The target was a BrnT family toxin from Pseudomonadota, or possibly one domain of it. Its site combined an N-terminal strand, a short helix with the loop after it, and an arginine on another strand.

Target sequence: MELEYDPNKRDKTLTERGLDFARAVEVFAGHHFTLEDTREEYVESRYITVGTLDGRMIVMVWTPRGEARRIISMRKANDREQARYAHRLG

Starting nanobody (VHH), 118 residues: QVKLEESGGGLVQAGGSLRLSCAASGRTDSISLMGWFRQTPGKERELVAAIAWNEPFTHYADSVKGRFTISRDNAKSTVYLQMNSLKPEDTAVYYCAALLPGAPGYYWGPGTQVTVSS

Predicted starting complex, target first:
């Protein structure tokens, strides 16, 4: 199973947020949890994974692509999310 | 602590193959990910390939996709990098790296030189 992503969106997110989609493998390999994203009726299934990168809580949205996971977005968790989810990451 | 020991580097002609190995010792029960980085003089280390230790995830740099294959043997705490169709631009010091949850960064091996002659 591999990662996929739009290279332009990866570069933009890295420049604007300091987060590299390529490092999602570290998030999935570490302590994390995943929720199905049911906020809307998406054409394809979407999932929200909360984990860590460099000790910081990270929120990723992704969708399955055959044998890969396509990263849609990556951002730092806000204060409310950190308070709500800290205990679920250990 | 985790200690990493690389082997398998050397000199090879363009189009050739090499297989790198990295054995981990010490606190290996907590490893979450292992991988390979490479570095040329004057540049930052760049990720080559990574493999999750307890899940079926791999990731490759675009420059090596289809040519390099990462694999692991959990019983031996060892990761391998099969490098095929080598190019002169693959010449670098290759570093094994391991990530443990909660660590401030990667644990690094001492590195092994790979030189691809034209």

Residues are numbered sequentially along each chain, not by an antibody scheme. All structures were computed, and every effect on binding reflects how a predictive model rated the interface, not a measurement.

At the start, the binder's CDR1 lay against the target helix at V25, E26 and A29. CDR2 made backbone hydrogen bonds with target M1 and reached V25, F28, A29 and R69, while CDR3 met target E26 and H31. Each mutant was made from the baseline, the best design up to that point, and compared with it. All changes were in the binder.

F57L/L99K was expected to be a stronger binder and became the baseline. In CDR2, F57 had touched target M1, F28 and R69, whereas L57 touched M1, E2, V25 and F28. Binder T58 gained hydrogen bonds to the backbone of target M1 and L3, and binder H59 reached L3, so the smaller leucine may have let the strands pair more closely. In CDR3, K99 only grazed target E26, where L99 had rested. Neither change was tested alone.

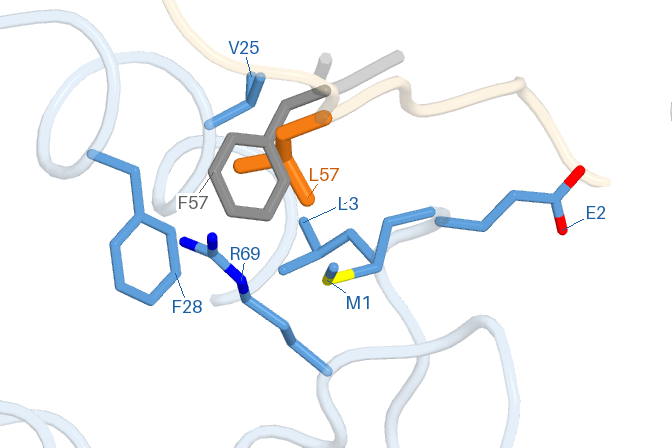
F57L among target M1, E2, L3, V25, F28 and R69, with the old side chain gray, the new one orange and target residues blue. The close-ups each come from a single predicted structure, whose polar contacts are dashed; the text follows the consensus of the predictions, so the two can differ.

S32Y/H59R was expected to be a much weaker binder. S32 in CDR1 had sat against target A29, and H59 in CDR2 against target L3, Y5, A22 and V25. The mutant could not be placed reliably. A bulky tyrosine may have crowded the helix, or a long, charged arginine may have suited the largely nonpolar patch poorly.

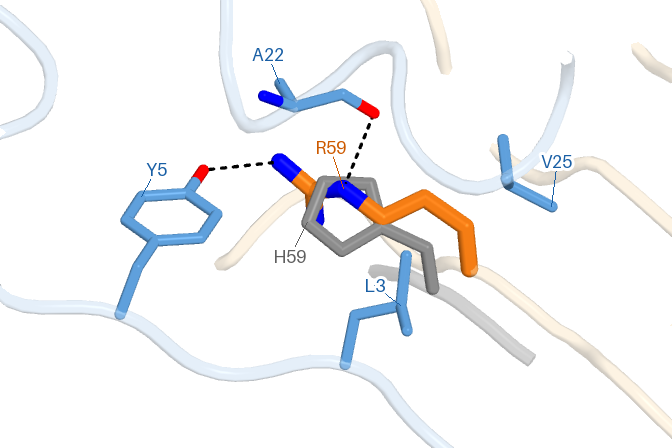
H59R with target L3, Y5, A22 and V25.

For L57V/Y106S, the prediction was a far weaker binder, with no dependable binding position. L57 had reached target M1, E2, V25 and F28, and Y106 in CDR3 had both lain against target E26 and hydrogen-bonded to it. Both replacements were shorter, so either could have fallen short of these partners.

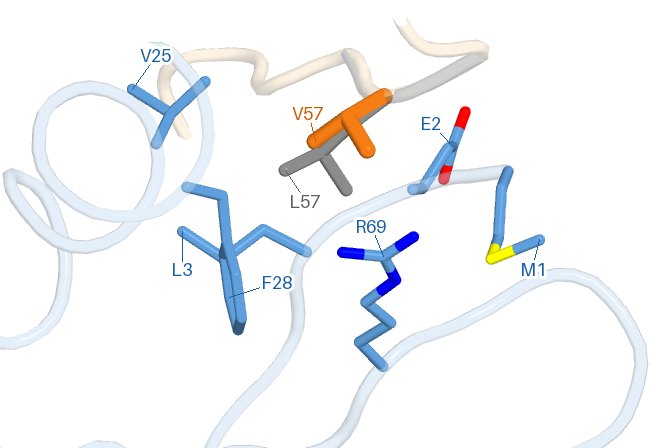
L57V laid onto the earlier design's pose, with target M1, E2, L3, V25, F28 and R69.

A50G/E55D, both in CDR2, was also expected to bind far more weakly. A50 had only brushed target V25, while E55 had formed a salt bridge with target R69. The model settled on no clear complex. Glycine could have loosened the binder's backbone and aspartate shortened the acid's reach, but this mutant could not separate those effects.

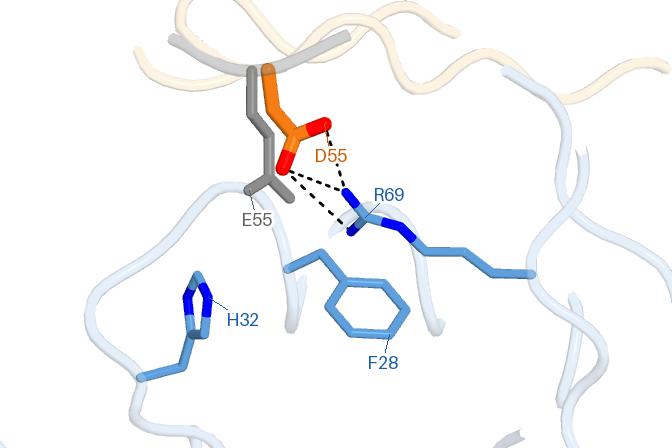
E55D with target F28, H32 and R69.

E55A alone gave a much weaker predicted binder. Alanine removed the carboxylate that had paired with target R69, and the binder's placement became uncertain. This suggested that the salt bridge helped hold CDR2 in position.

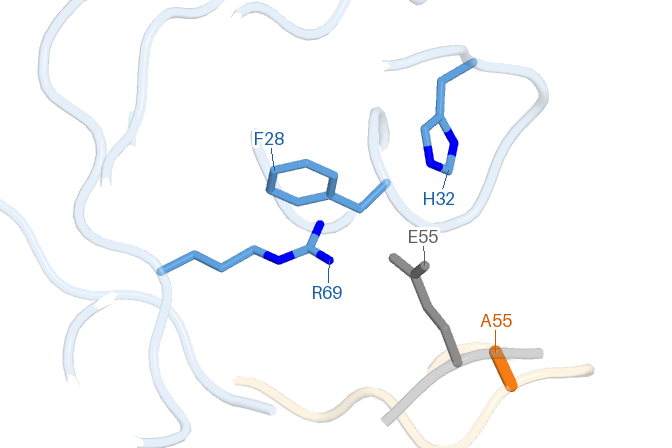
E55A with target F28, H32 and R69.

P101L was expected to be a stronger binder and took over as the baseline. In the preceding baseline, this CDR3 proline had made no consistent contact. Leucine reached target G30 and H31, in the loop after the helix, and binder K99 settled against target E26. The longer nonpolar side chain probably covered surface that proline had left open.

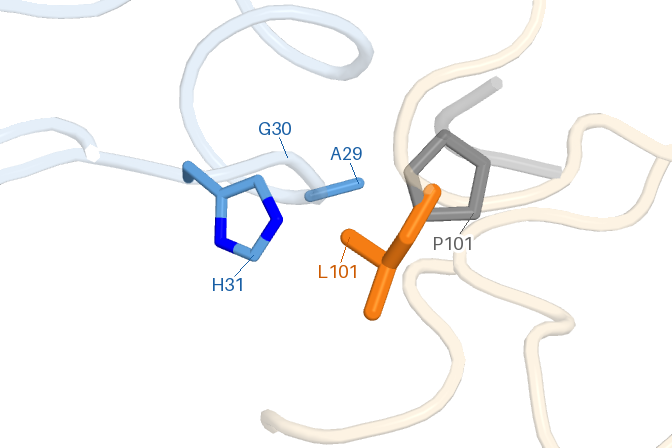
P101L with target A29, G30 and H31.

With E55D/T58E, expected binding was about the same, and the baseline stayed. D55 kept the salt bridge to target R69, so a shorter acid could serve here, which cast suspicion on A50G in the earlier pair, although the baselines differed. In CDR2, E58 retained the backbone pairing with target M1 and L3. It lost threonine's additional hydrogen bond to M1 and put a negative charge near target E2, with no evident net cost.

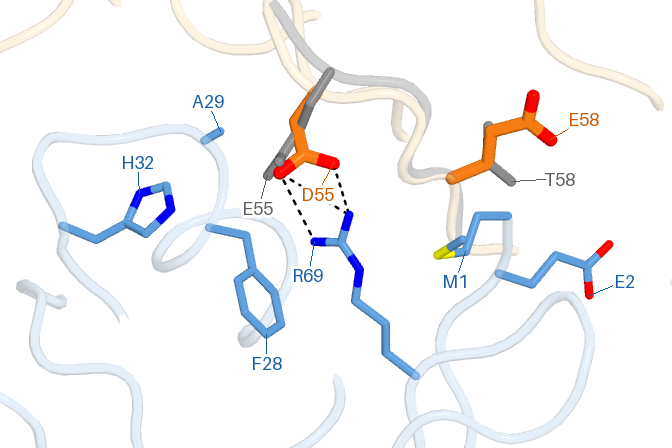
T58E and E55D with target M1, E2, F28, A29, H32 and R69.

S32P/A52V left predicted binding essentially unchanged and was not carried forward. P32 touched target A29 as serine had. In CDR2, V52 added target V25 to alanine's contact with A29, but binder H59 lost V25, so one contact may simply have replaced another.

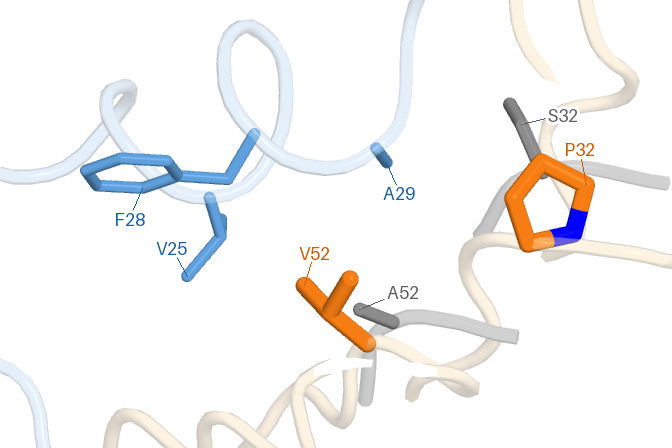
A52V and S32P with target V25, F28 and A29.

S32A/P104I yielded a stronger predicted binder, which became the baseline. A32 kept serine's contact with target A29. In CDR3, P104 had had no regular partner, whereas I104 lay against the target loop at D54 and G55. Binder K99 no longer nestled against target E26, though the two were linked by a salt bridge. Isoleucine's new foothold was a plausible source of the gain, but it was not isolated from S32A.

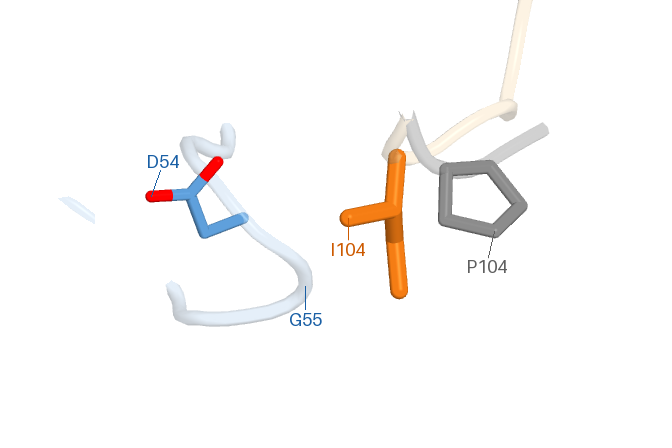
P104I with target D54 and G55.

L33T was expected to be a much weaker binder. L33 in CDR1 had covered target V25, E26 and A29, all of which the shorter, more polar threonine only skimmed. Binder L57 lost target R69 and binder H59 lost target V25. New interactions, including a hydrogen bond from H59 to target Y5 and a salt bridge from binder K99 to target D54, apparently could not replace leucine's cover of the helix.

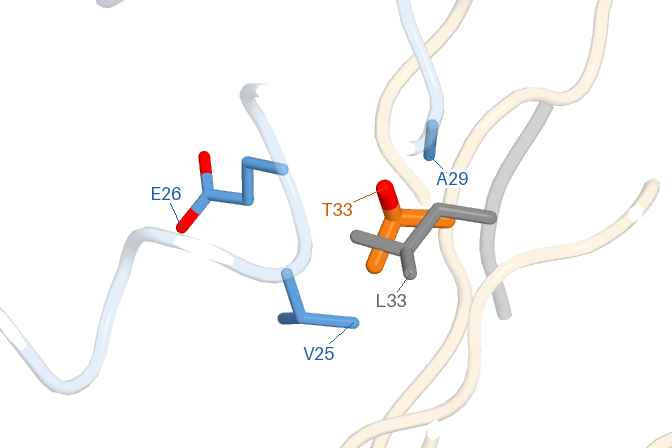
L33T with target V25, E26 and A29.

Predicted binding fell steeply with K99Y/L101Y. K99 had formed a salt bridge with target E26, despite lying near the like-charged target R23, while Y99 offered E26 only uncharged contact. Y101 touched target G30 and H31 as leucine had. Elsewhere, binder L33 lost target E26, binder L57 lost target R69, and binder T58 lost its backbone bond to target L3. The lost charge pair, or the bulk of either ring, may have shifted the whole binder.

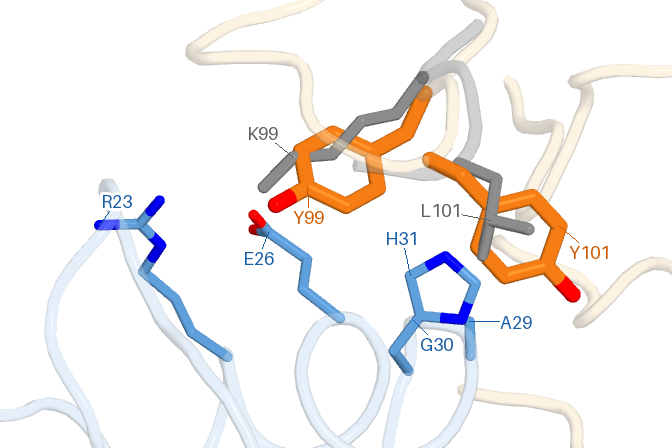
L101Y and K99Y with target R23, E26, A29, G30 and H31.

E55R produced a far weaker binder in the prediction. Reversing the charge removed the salt bridge with target R69, and the arginine hydrogen-bonded to target H32 instead. Binder A50 gained target V25, but binder L57 lost target E2 and R69. Together with E55A, this pointed to a need for negative charge at position 55.

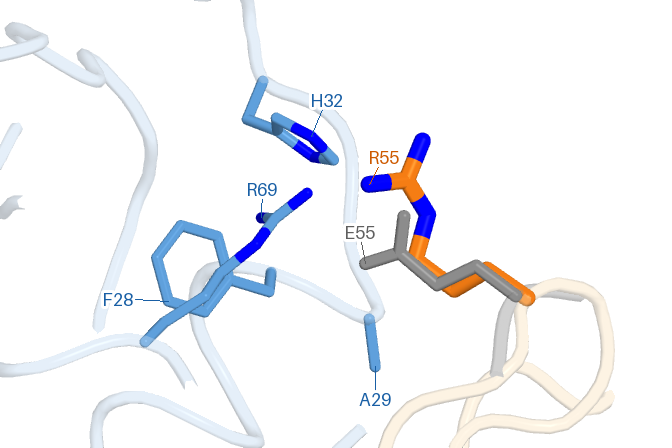
E55R with target F28, A29, H32 and R69.

L57N/K99R was expected to be a much weaker binder, and no trustworthy complex emerged. L57 had lain among target E2, V25, F28 and R69, and K99 had paired with target E26. Arginine preserved the positive charge, whereas asparagine put a polar amide beside nonpolar V25 and F28. That made L57N the likelier cause, though arginine's proximity to target R23 could also have mattered.

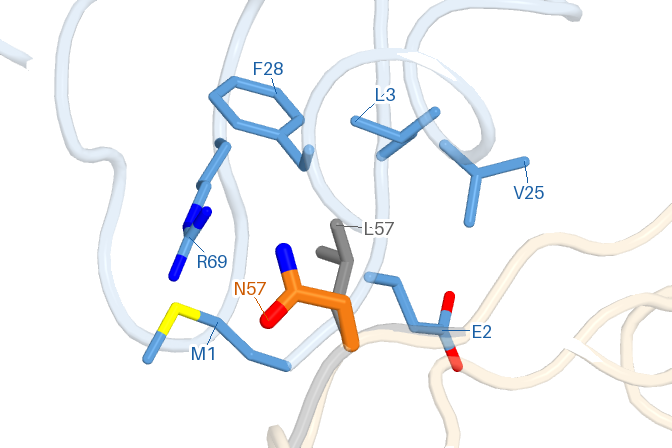
L57N laid onto the earlier design's pose, with target M1, E2, L3, V25, F28 and R69.

The expectation for L33V was a weaker binder. Valine kept leucine's contact with target E26 but not with V25 or A29. As with L33T, binder H59 lost target V25 and hydrogen-bonded to target Y5, and binder K99 paired with target D54. The loss was milder than with threonine, suggesting that nonpolar character helped but that leucine's length was needed too.

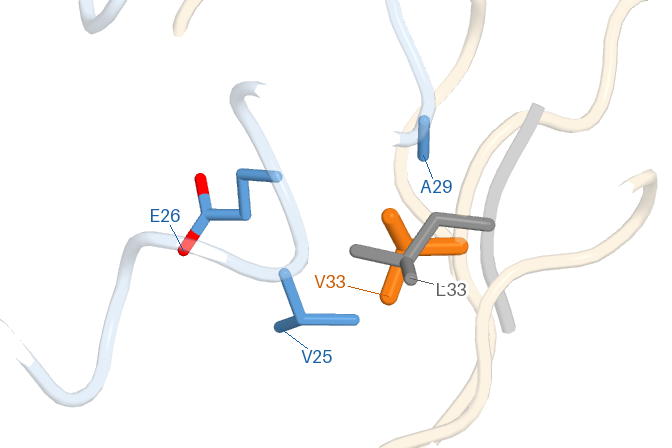
L33V with target V25, E26 and A29.

L101P, a return to the starting residue, was expected to make the binder much weaker. Proline gave up target G30 and scarcely reached H31. In CDR2, binder P56 lost its backbone bond to target M1, and L57 lost target R69. Leucine's hold on the loop therefore seemed to steady distant parts of the interface as well.

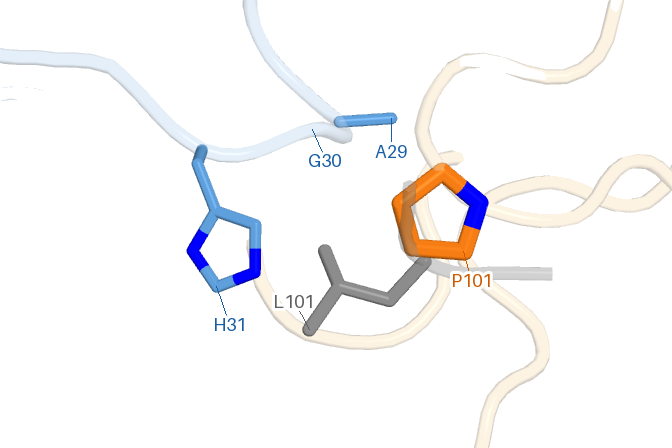
L101P with target A29, G30 and H31.

With L57Y, the binder was predicted to be far weaker. Leucine had fitted among target E2, V25, F28 and R69, but the tyrosine mutant had no well-defined position on the target. Phenylalanine had been accommodated here in the starting design, so the ring alone was an incomplete explanation. The added hydroxyl may have been hard to fit or to bury.

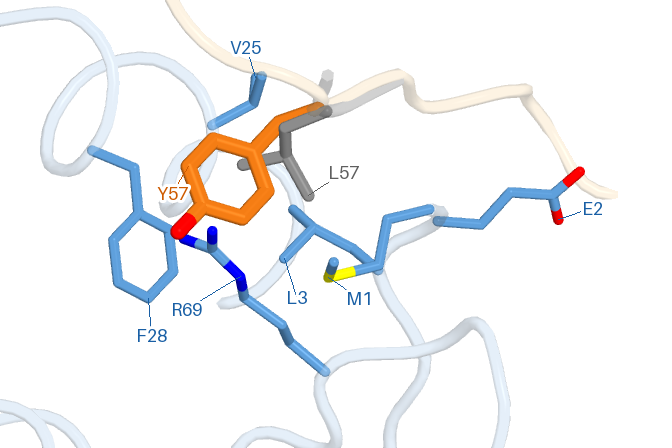
L57Y laid onto the earlier design's pose, with target M1, E2, L3, V25, F28 and R69.

D29S/A52L was expected to be a stronger binder and was adopted as the baseline. Binder position 29, in CDR1, made no lasting contact as either residue. A52 had touched only target A29, while L52 spanned target V25, F28 and A29, reaching the phenylalanine that valine had missed. Binder H59 lost target V25, and binder P56 lost its backbone bond to target M1. Fuller nonpolar cover of the helix probably outweighed these losses, though a contribution from D29S could not be excluded.

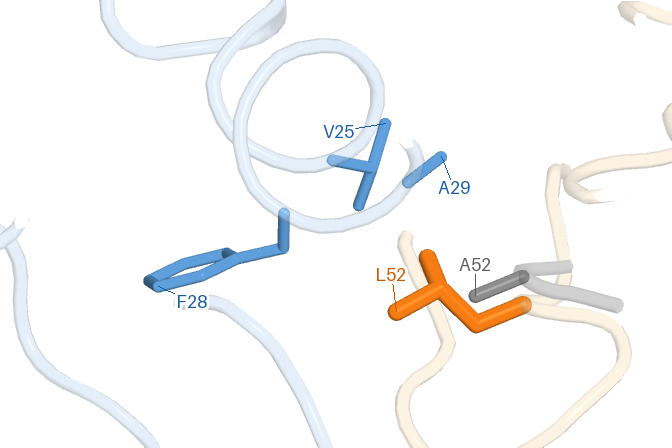
A52L with target V25, F28 and A29.

L57I gave a weaker predicted binder. In this baseline, L57 touched target M1, E2, L3, V25, F28 and R69, of which isoleucine kept only L3. Binder E55 also lost its salt bridge to R69. Binder A50 and H59 gained target V25, and binder P56 regained its bond to target M1, without making up the difference. Since the two residues are isomers, shape seemed to matter: branching next to the backbone probably suited this spot poorly.

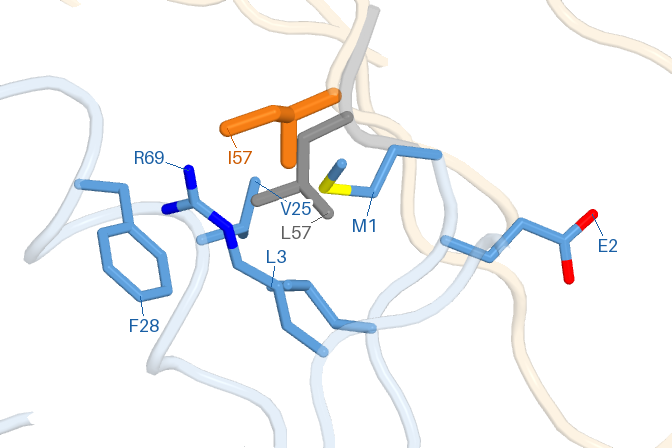
L57I with target M1, E2, L3, V25, F28 and R69.

A32S/E55G was expected to be a far weaker binder. S32 kept alanine's contact with target A29 and added a hydrogen bond to its backbone, while G55 lost the salt bridge to target R69 and found no other partner. Binder P56 gained contact with target M1, and binder K99 no longer lay near target R23. Serine had been tolerated in earlier baselines, so the missing acid was the more likely cause.

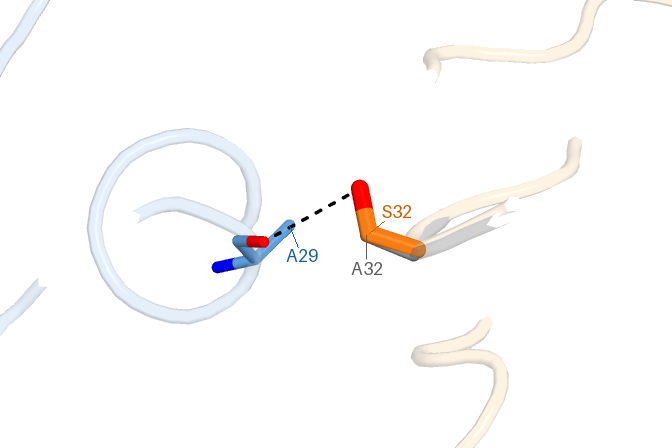
A32S with target A29.

The best design overall was the baseline reached with D29S/A52L, carrying D29S/S32A/A52L/F57L/L99K/P101L/P104I relative to the start. It was expected to be a far stronger binder than the starting nanobody, and its interface was modelled with confidence.

Final sequence: QVKLEESGGGLVQAGGSLRLSCAASGRTSSIALMGWFRQTPGKERELVAAILWNEPLTHYADSVKGRFTISRDNAKSTVYLQMNSLKPEDTAVYYCAAKLLGAIGYYWGPGTQVTVSS

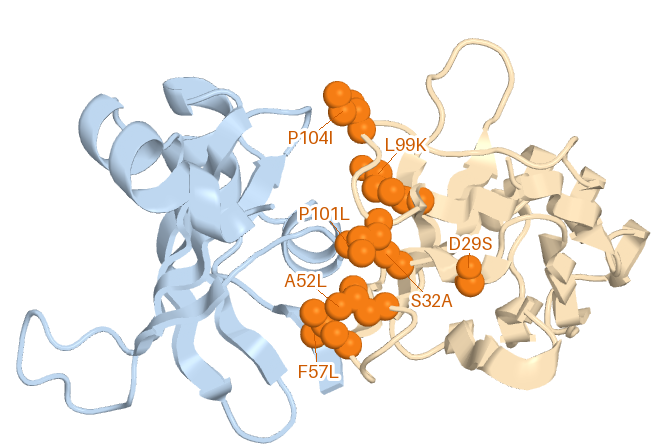
The whole final complex, with the target pale blue, the binder pale orange and the side chains that differ from the start as orange spheres.

For this target, the predictions favored nonpolar cover of the helix at V25, F28 and A29, supplied by leucines at binder positions 33, 52 and 57, with a small residue at 32. They also favored an acid at binder position 55 facing target R69, and backbone pairing between binder position 58 and target M1 and L3. In CDR3, they favored aliphatic side chains that reached the target loops: L101 at G30 and H31, and I104 at D54 and G55. Binder K99 and Y106 engaged target E26, and binder H59 covered target L3, Y5 and A22, but these three were only changed in pairs, so their individual importance was less certain.

The predictions argued against removing or reversing the charge at binder position 55, shortening L33, restoring proline at 101, and replacing L57, even with isoleucine.